The starting design is a 68-residue helical minibinder set against a response regulatory domain-containing protein from unclassified Spirochaetota. All structures and outcomes here are computed, and none has been measured.

Target sequence: MGAGIRINSEAVREEERAVPKVLIVDDDKDLLVGQKAFLEKRGYQVETASSAGEGLKRLESFTPDLILADLMMEHYDTGFVFCKKVKDDPRMAAVPIIMQTSAPKELGFTLEAYNERARKWMKVDEILTKPVPLEDLVGKIEQHLAR

Starting binder: SEELVEEIMRQSPIARQITILFEALYLGQGFSVEETVRRLRKFIEKMSDEHKDEAYDTLEELAEIFRQ

Here is the predicted structure of the unmutated complex.
Amino acid sequence: MGAGIRINSEAVREEERAVPKVLIVDDDKDLLVGQKAFLEKRGYQVETASSAGEGLKRLESFTPDLILADLMMEHYDTGFVFCKKVKDDPRMAAVPIIMQTSAPKELGFTLEAYNERARKWMKVDEILTKPVPLEDLVGKIEQHLAR
Amino acid sequence: SEELVEEIMRQSPIARQITILFEALYLGQGFSVEETVRRLRKFIEKMSDEHKDEAYDTLEELAEIFRQ
Repeated sequence: MGAGIRINSEAVREEERAVPKVLIVDDDKDLLVGQKAFLEKRGYQVETASSAGEGLKRLESFTPDLILADLMMEHYDTGFVFCKKVKDDPRMAAVPIIMQTSAPKELGFTLEAYNERARKWMKVDEILTKPVPLEDLVGKIEQHLAR
Repeated sequence: SEELVEEIMRQSPIARQITILFEALYLGQGFSVEETVRRLRKFIEKMSDEHKDEAYDTLEELAEIFRQ
């Protein structure tokens, strides 16, 4: 008879594994509803905000693992300011930000037109051109959550 | 002119945003200075009112730099 004392901390951690948490900030309420529903079906915990101010307030009580942010919200400068505020907060600076933007379409450039300086200043982990197919969005989220 | 552009980018987040878009349109996509200005003026009209004057000033400063 074996006297094995087995401590299976990995099995306990898997049963208690944290649900991935996403915050979506976008003034397009139909986008918020659709992306939230899509991600929740895939096991994400999702909070939404329909403005930059609401997003910042949400972050006071919700610590996401990833943020989806619109560049051109209430005003065309709003998303830029929001992302800077998040990255300037030491509590949130390591949280990946995926930016969803219409600016390339509206201004007539492709994402390749952003130079290295632009990407460093924006301090975002990915930039996607709206509309973003939902399967592509999930793939990008998983890529940035994989540590 | 690269040093002048970086000085503009240090002024404010608004100056940085306009500079990033200007370089994307002009250097990245290859629009002329005048076409870049035309497109960005439309963009600036949709920015918050408190930032528009700075954004237009930045745009004109960049245009002068790249016209030379």

The binder's second helix lies across target F80, L107, F109, Y114 and W121. Its first helix meets target R117 and W121, while its third helix, the following loop and the start of its fourth meet target H75, Y76 and D77. The starting design is the first running best, and each variant edits the running best binder.

## Variant 1

Problem: Binder Q17, in helix 2, hydrogen-bonds to the target's Y76 backbone and touches D77 and F80. What does Q17R do?

Solution: It is disfavored by the calculation and dropped. The binder cannot be placed reliably, perhaps because a longer, charged arginine fits glutamine's site poorly.

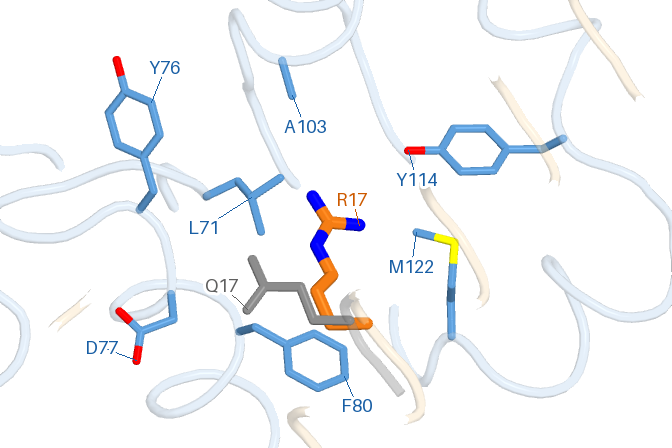
Q17R, with the old side chain gray, the new one orange, and target residues including Y76, D77 and F80 blue. Throughout, dashed lines are the polar contacts of just the one model drawn; the text goes by what most predictions agree on, which may be fewer bonds.

## Variant 2

Problem: In binder helix 2, L21 touches target L107 and F109, while E23 hydrogen-bonds to target N115 and salt-bridges R117. How does L21M+E23Y fare?

Solution: It is far inferior by the score and is discarded. No dependable placement emerges. Removing the charge that pairs with R117 may contribute, but the edits are not separated.

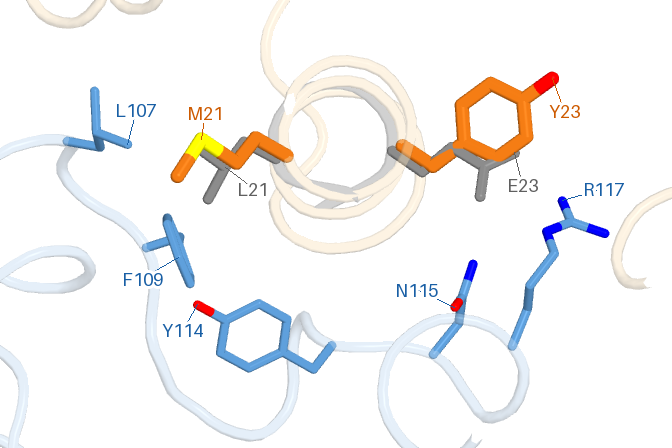
L21M+E23Y laid onto the earlier pose, with target L107, F109, N115 and R117.

## Variant 3

Problem: Binder G28, in helix 2, only grazes target A113. What follows from G28Y?

Solution: The score is essentially unchanged, so glycine stays. Tyrosine rests against A113, but binder A24 loses that contact, M9 leaves target R117, and E23 loses its bond to target N115. The gain and losses may cancel.

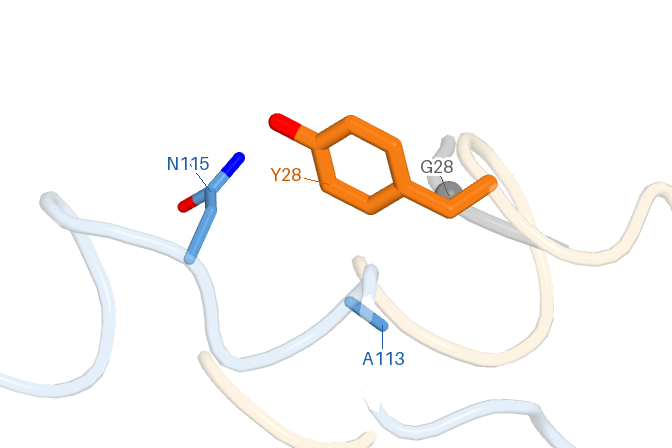
G28Y with target A113 and N115.

## Variant 4

Problem: Binder P13, early in helix 2, touches target K84. What is expected of P13V?

Solution: It is predicted to boost binding and becomes the running best. Valine keeps K84 and adds target F80 and M122. This nonpolar packing probably outweighs losses elsewhere, including hydrogen bonds from binder E23 and Q29.

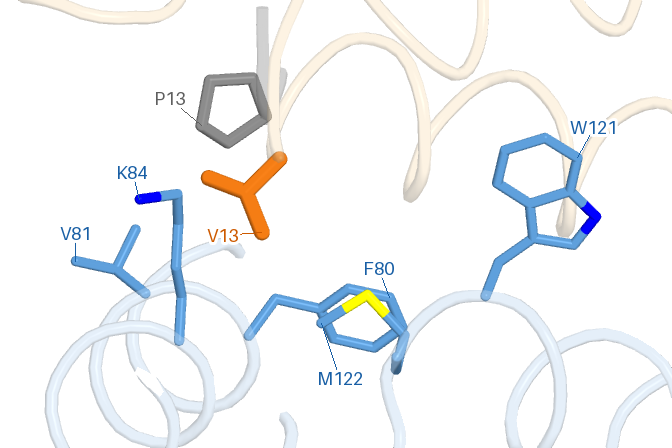
P13V with target F80, K84 and M122.

## Variant 5

Problem: Binder loop residue F31 brushes target L107 and G108, and binder H51, in helix 4, hydrogen-bonds to target D77. How does F31T+H51N compare?

Solution: The calculation is about indifferent, and neither edit is kept. Threonine makes no lasting contact, while asparagine preserves the D77 bond, suggesting that another polar side chain can serve there.

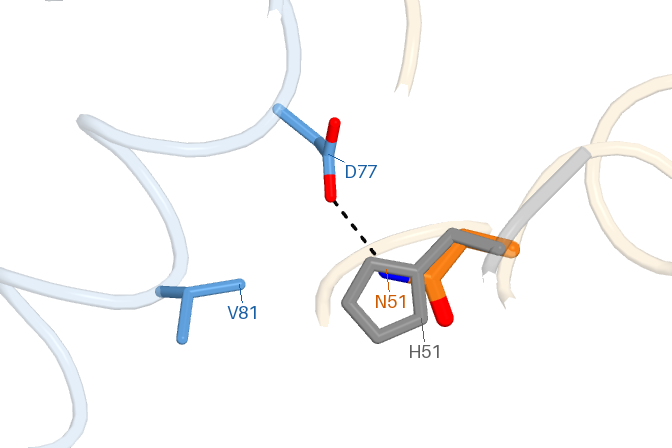
H51N with target D77 and V81.

## Variant 6

Problem: Binder L21 lies against target L107, F109 and Y114, while binder D49, in helix 4, has no stable target partner. What does L21N+D49E do?

Solution: The pair is superior by the score, and both edits carry forward. N21 touches only L107, and E49 remains unpartnered. Binder Q29 regains its hydrogen bond to the target's T110 backbone, and binder S48 gains one to target H75. Neighbors may settle better, though neither edit can be credited alone.

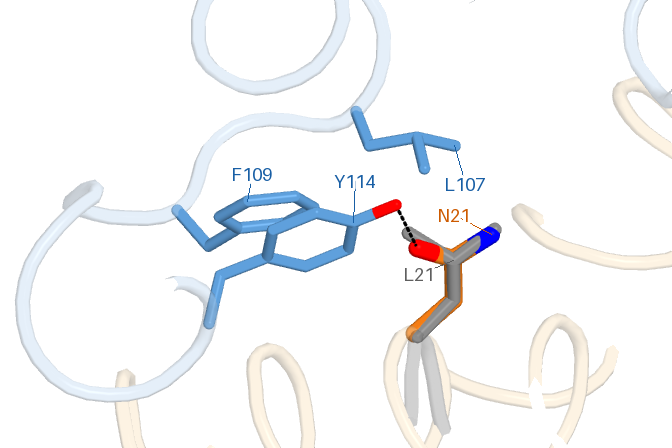
L21N with target L107, F109 and Y114.

## Variant 7

Problem: Binder E6, in helix 1, salt-bridges target K120 and touches W121, while binder H51 hydrogen-bonds to target D77. What happens with E6W+H51Y?

Solution: The edits are predicted to diminish binding and are dropped. W6 still touches W121, and Y51 leans on target D77 and V81. Aromatic packing apparently fails to replace the lost salt bridge and hydrogen bond.

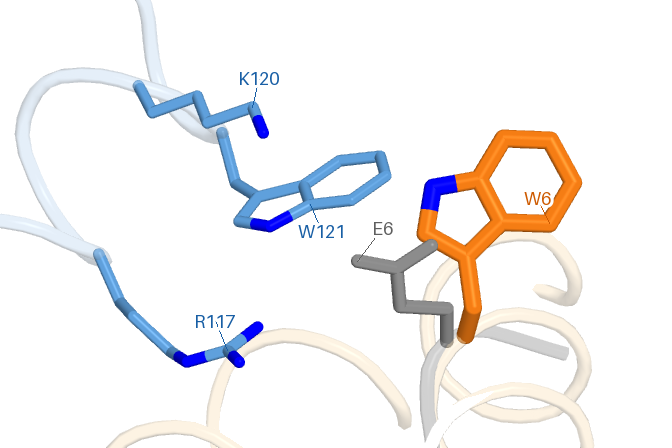
E6W with target R117, K120 and W121.

## Variant 8

Problem: Binder I20, midway along helix 2, contacts target Y114, R117 and A118. How does I20L fare?

Solution: Favored by the calculation, it becomes the running best. Leucine trades Y114 for target F80, and binder E23 now also packs against R117. Moving the side chain's branch outward likely suits the shape of this site.

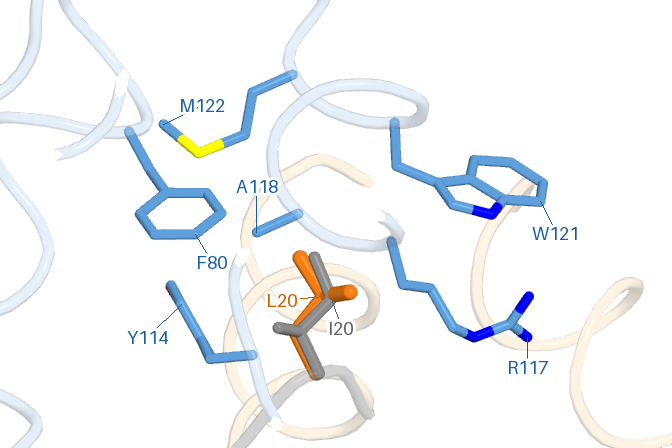
I20L with target F80, Y114, R117 and A118.

## Variant 9

Problem: Binder L25, in helix 2, touches target L107 and F109, and binder loop residue M47 touches target D77. What comes of L25W+M47V?

Solution: This variant is inferior by the score and set aside. Both positions keep their partners, and W25 adds a hydrogen bond to the L107 backbone. However, binder N21 and L40 lose L107, so the large ring may displace its neighbors.

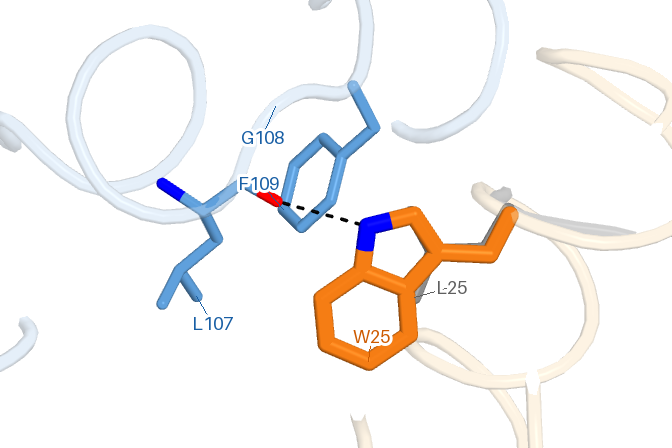
L25W with target L107, G108 and F109.

## Variant 10

Problem: Binder N21 contacts target L107. What is the effect of N21M?

Solution: The calculation disfavors it, so asparagine stays. Methionine also touches L107, and packing increases elsewhere, so the contacts do not explain the result. With variant 6, it hints that a smaller, polar residue suits this position.

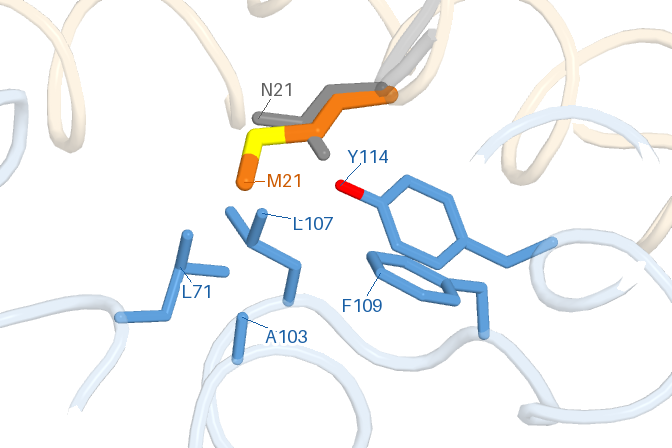
N21M with target L107, F109 and Y114.

## Variant 11

Problem: Binder M9, in helix 1, touches target W121, and binder V13 touches target F80 and K84. How does M9L+V13L compare?

Solution: Binding is predicted to diminish, and neither edit is kept. L9 retains W121 and L13 adds target V81, but binder I14 and E23 lose packing against target D77 and R117, respectively. The new shapes may unsettle helix 2.

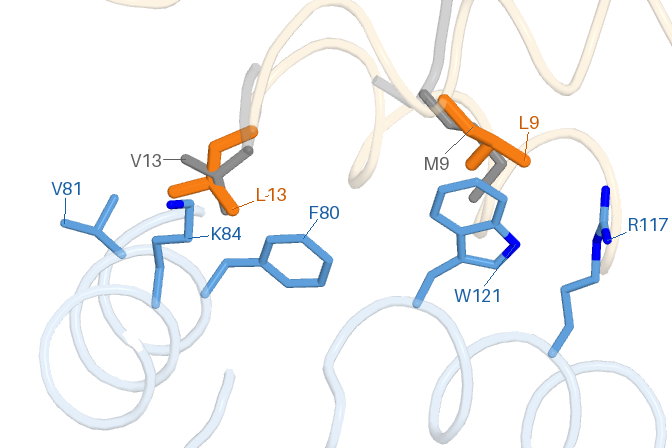
M9L+V13L with target F80, V81, K84 and W121.

## Variant 12

Problem: Binder L20 contacts target F80, R117 and A118, while binder F43, in helix 3, contacts target M72, Y76 and L107. What does L20V+F43Y do?

Solution: It is strongly disfavored by the calculation and dropped. V20 loses R117, Y43 loses M72, and binder R16 approaches the likewise positive target K123. Shorter reach, the added hydroxyl or charge repulsion could each contribute.

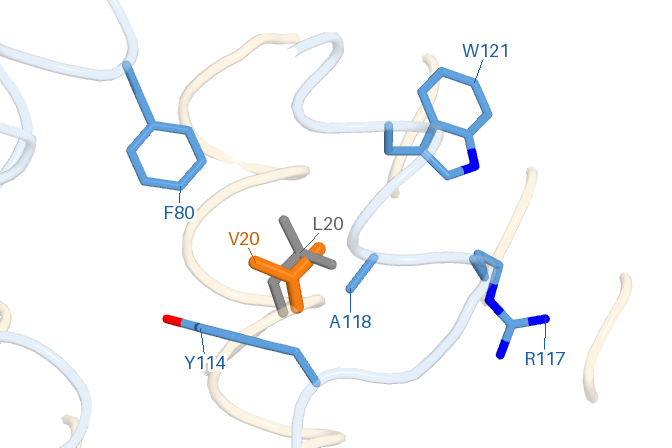
L20V with target F80, R117 and A118.

## Variant 13

Problem: Binder V5, in helix 1, skims target R117, while binder E23 lies against that arginine and salt-bridges it. What follows from V5I+E23A?

Solution: Far inferior by the score, the pair is discarded. Neither new residue holds a target contact, and the binder shifts, with E6 and M9 leaving target W121. The E23 salt bridge may anchor the pose, consistent with variant 2, though neither variant isolates it.

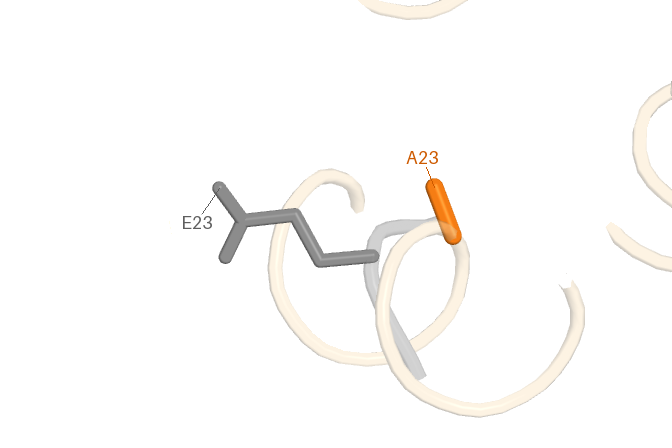
E23A, with the old binder laid onto the new pose and no target residue near enough to draw.

## Variant 14

Problem: Binder I14, in helix 2, rests against target D77. What is expected of I14E?

Solution: It is predicted to diminish binding greatly and is not kept. The binder shifts, leaving E14 in only faint contact with target K84. Repulsion between glutamate and D77 is a plausible cause.

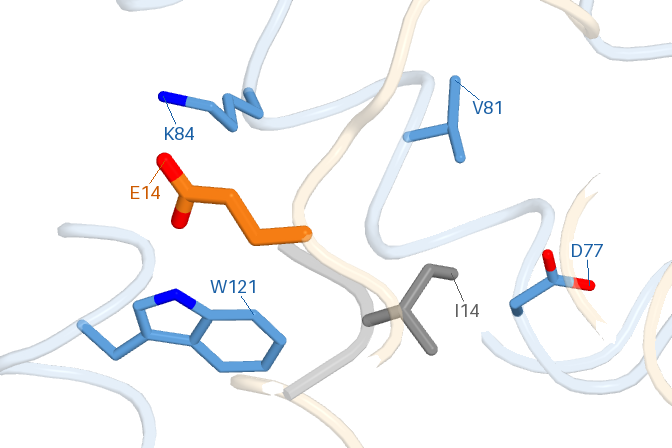
I14E with target D77, V81, K84 and W121.

## Variant 15

Problem: With binder I14 still against target D77, how does I14F fare?

Solution: The calculation heavily disfavors it, so isoleucine stays. Phenylalanine keeps D77 and adds target V81, which does not explain the decline. The site may prefer a compact aliphatic side chain.

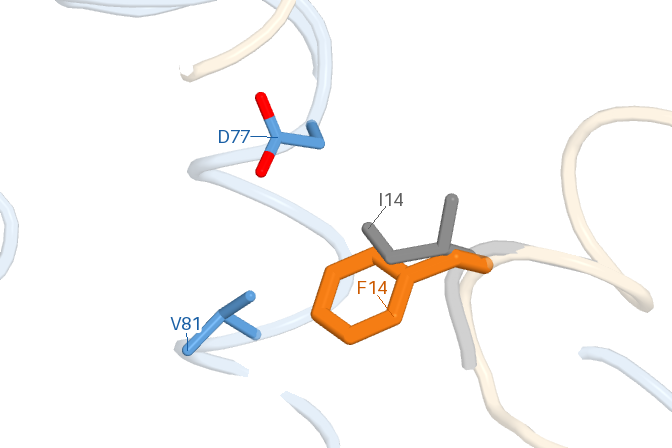
I14F with target D77 and V81.

## Variant 16

Problem: Binder K46, in helix 3, lies against target Y76, and their backbones share a hydrogen bond. What does K46V do?

Solution: It is far inferior by the score, and lysine stays. Both interactions persist, so the contacts offer no explanation. Valine's lower helix propensity is one possibility.

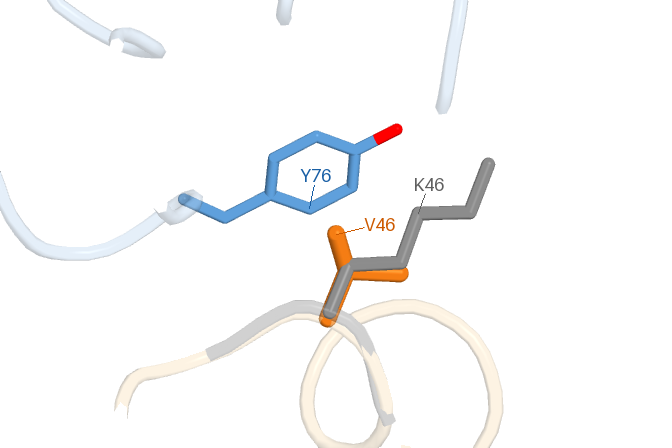
K46V with target Y76.

## Variant 17

Problem: Binder A24, in helix 2, touches target F109 and Y114, and binder F43 touches target M72, Y76 and L107. What happens with A24L+F43W?

Solution: Predicted binding diminishes sharply, and the pair is dropped. Both residues keep their partners, but binder L20 loses target F80 and binder E6 loses its salt bridge to target R117. Added bulk at either site may disturb the surrounding fit.

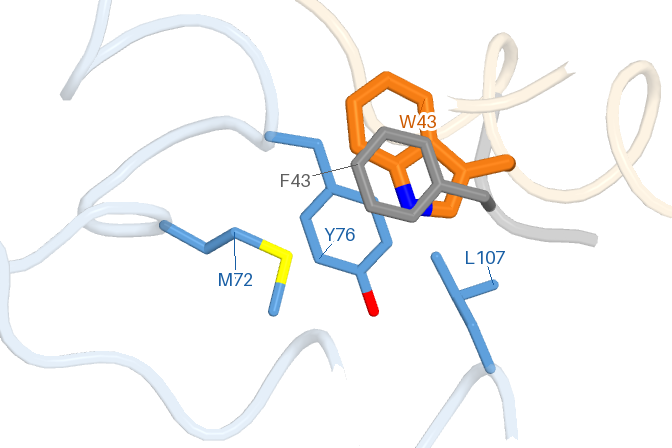
F43W with target M72, Y76 and L107.

## The resulting design

The overall best is variant 8, carrying P13V+I20L+L21N+D49E. It is far superior to the start by the score, and its interface is predicted with confidence.

Final binder: SEELVEEIMRQSVIARQITLNFEALYLGQGFSVEETVRRLRKFIEKMSEEHKDEAYDTLEELAEIFRQ

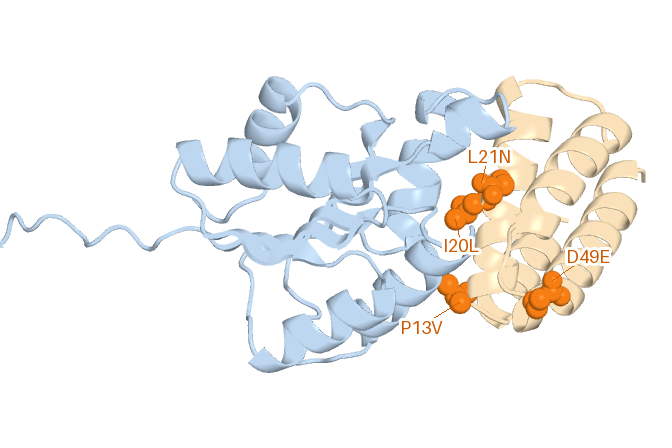
The final complex, with the target pale blue, the binder pale orange, and side chains that differ from the start as orange spheres.

## What the target wants

The predictions favor closely fitted aliphatic side chains along binder helix 2: valine at 13 and leucine at 20 against target F80, and isoleucine at 14 beside target D77. Binder A24 and L25 cover target F109, and asparagine is preferred to methionine at 21, next to target L107.

Around this core, the favored design pairs acidic binder E6 and E23 with target R117, lays binder M9 on target W121, and sets aromatic binder F43 against target M72, Y76 and L107. Binder Q17 and K46 hydrogen-bond to the target's Y76 backbone, while polar binder S48 and H51 engage target D77.

The predictions argue against arginine at binder position 17, glutamate or phenylalanine at 14, and valine at 46. Paired edits also suggest, less conclusively, avoiding the loss of either acid at 6 and 23, a shorter side chain at 20, or extra bulk at 13, 24, 25 and 43, even where a larger residue adds a contact.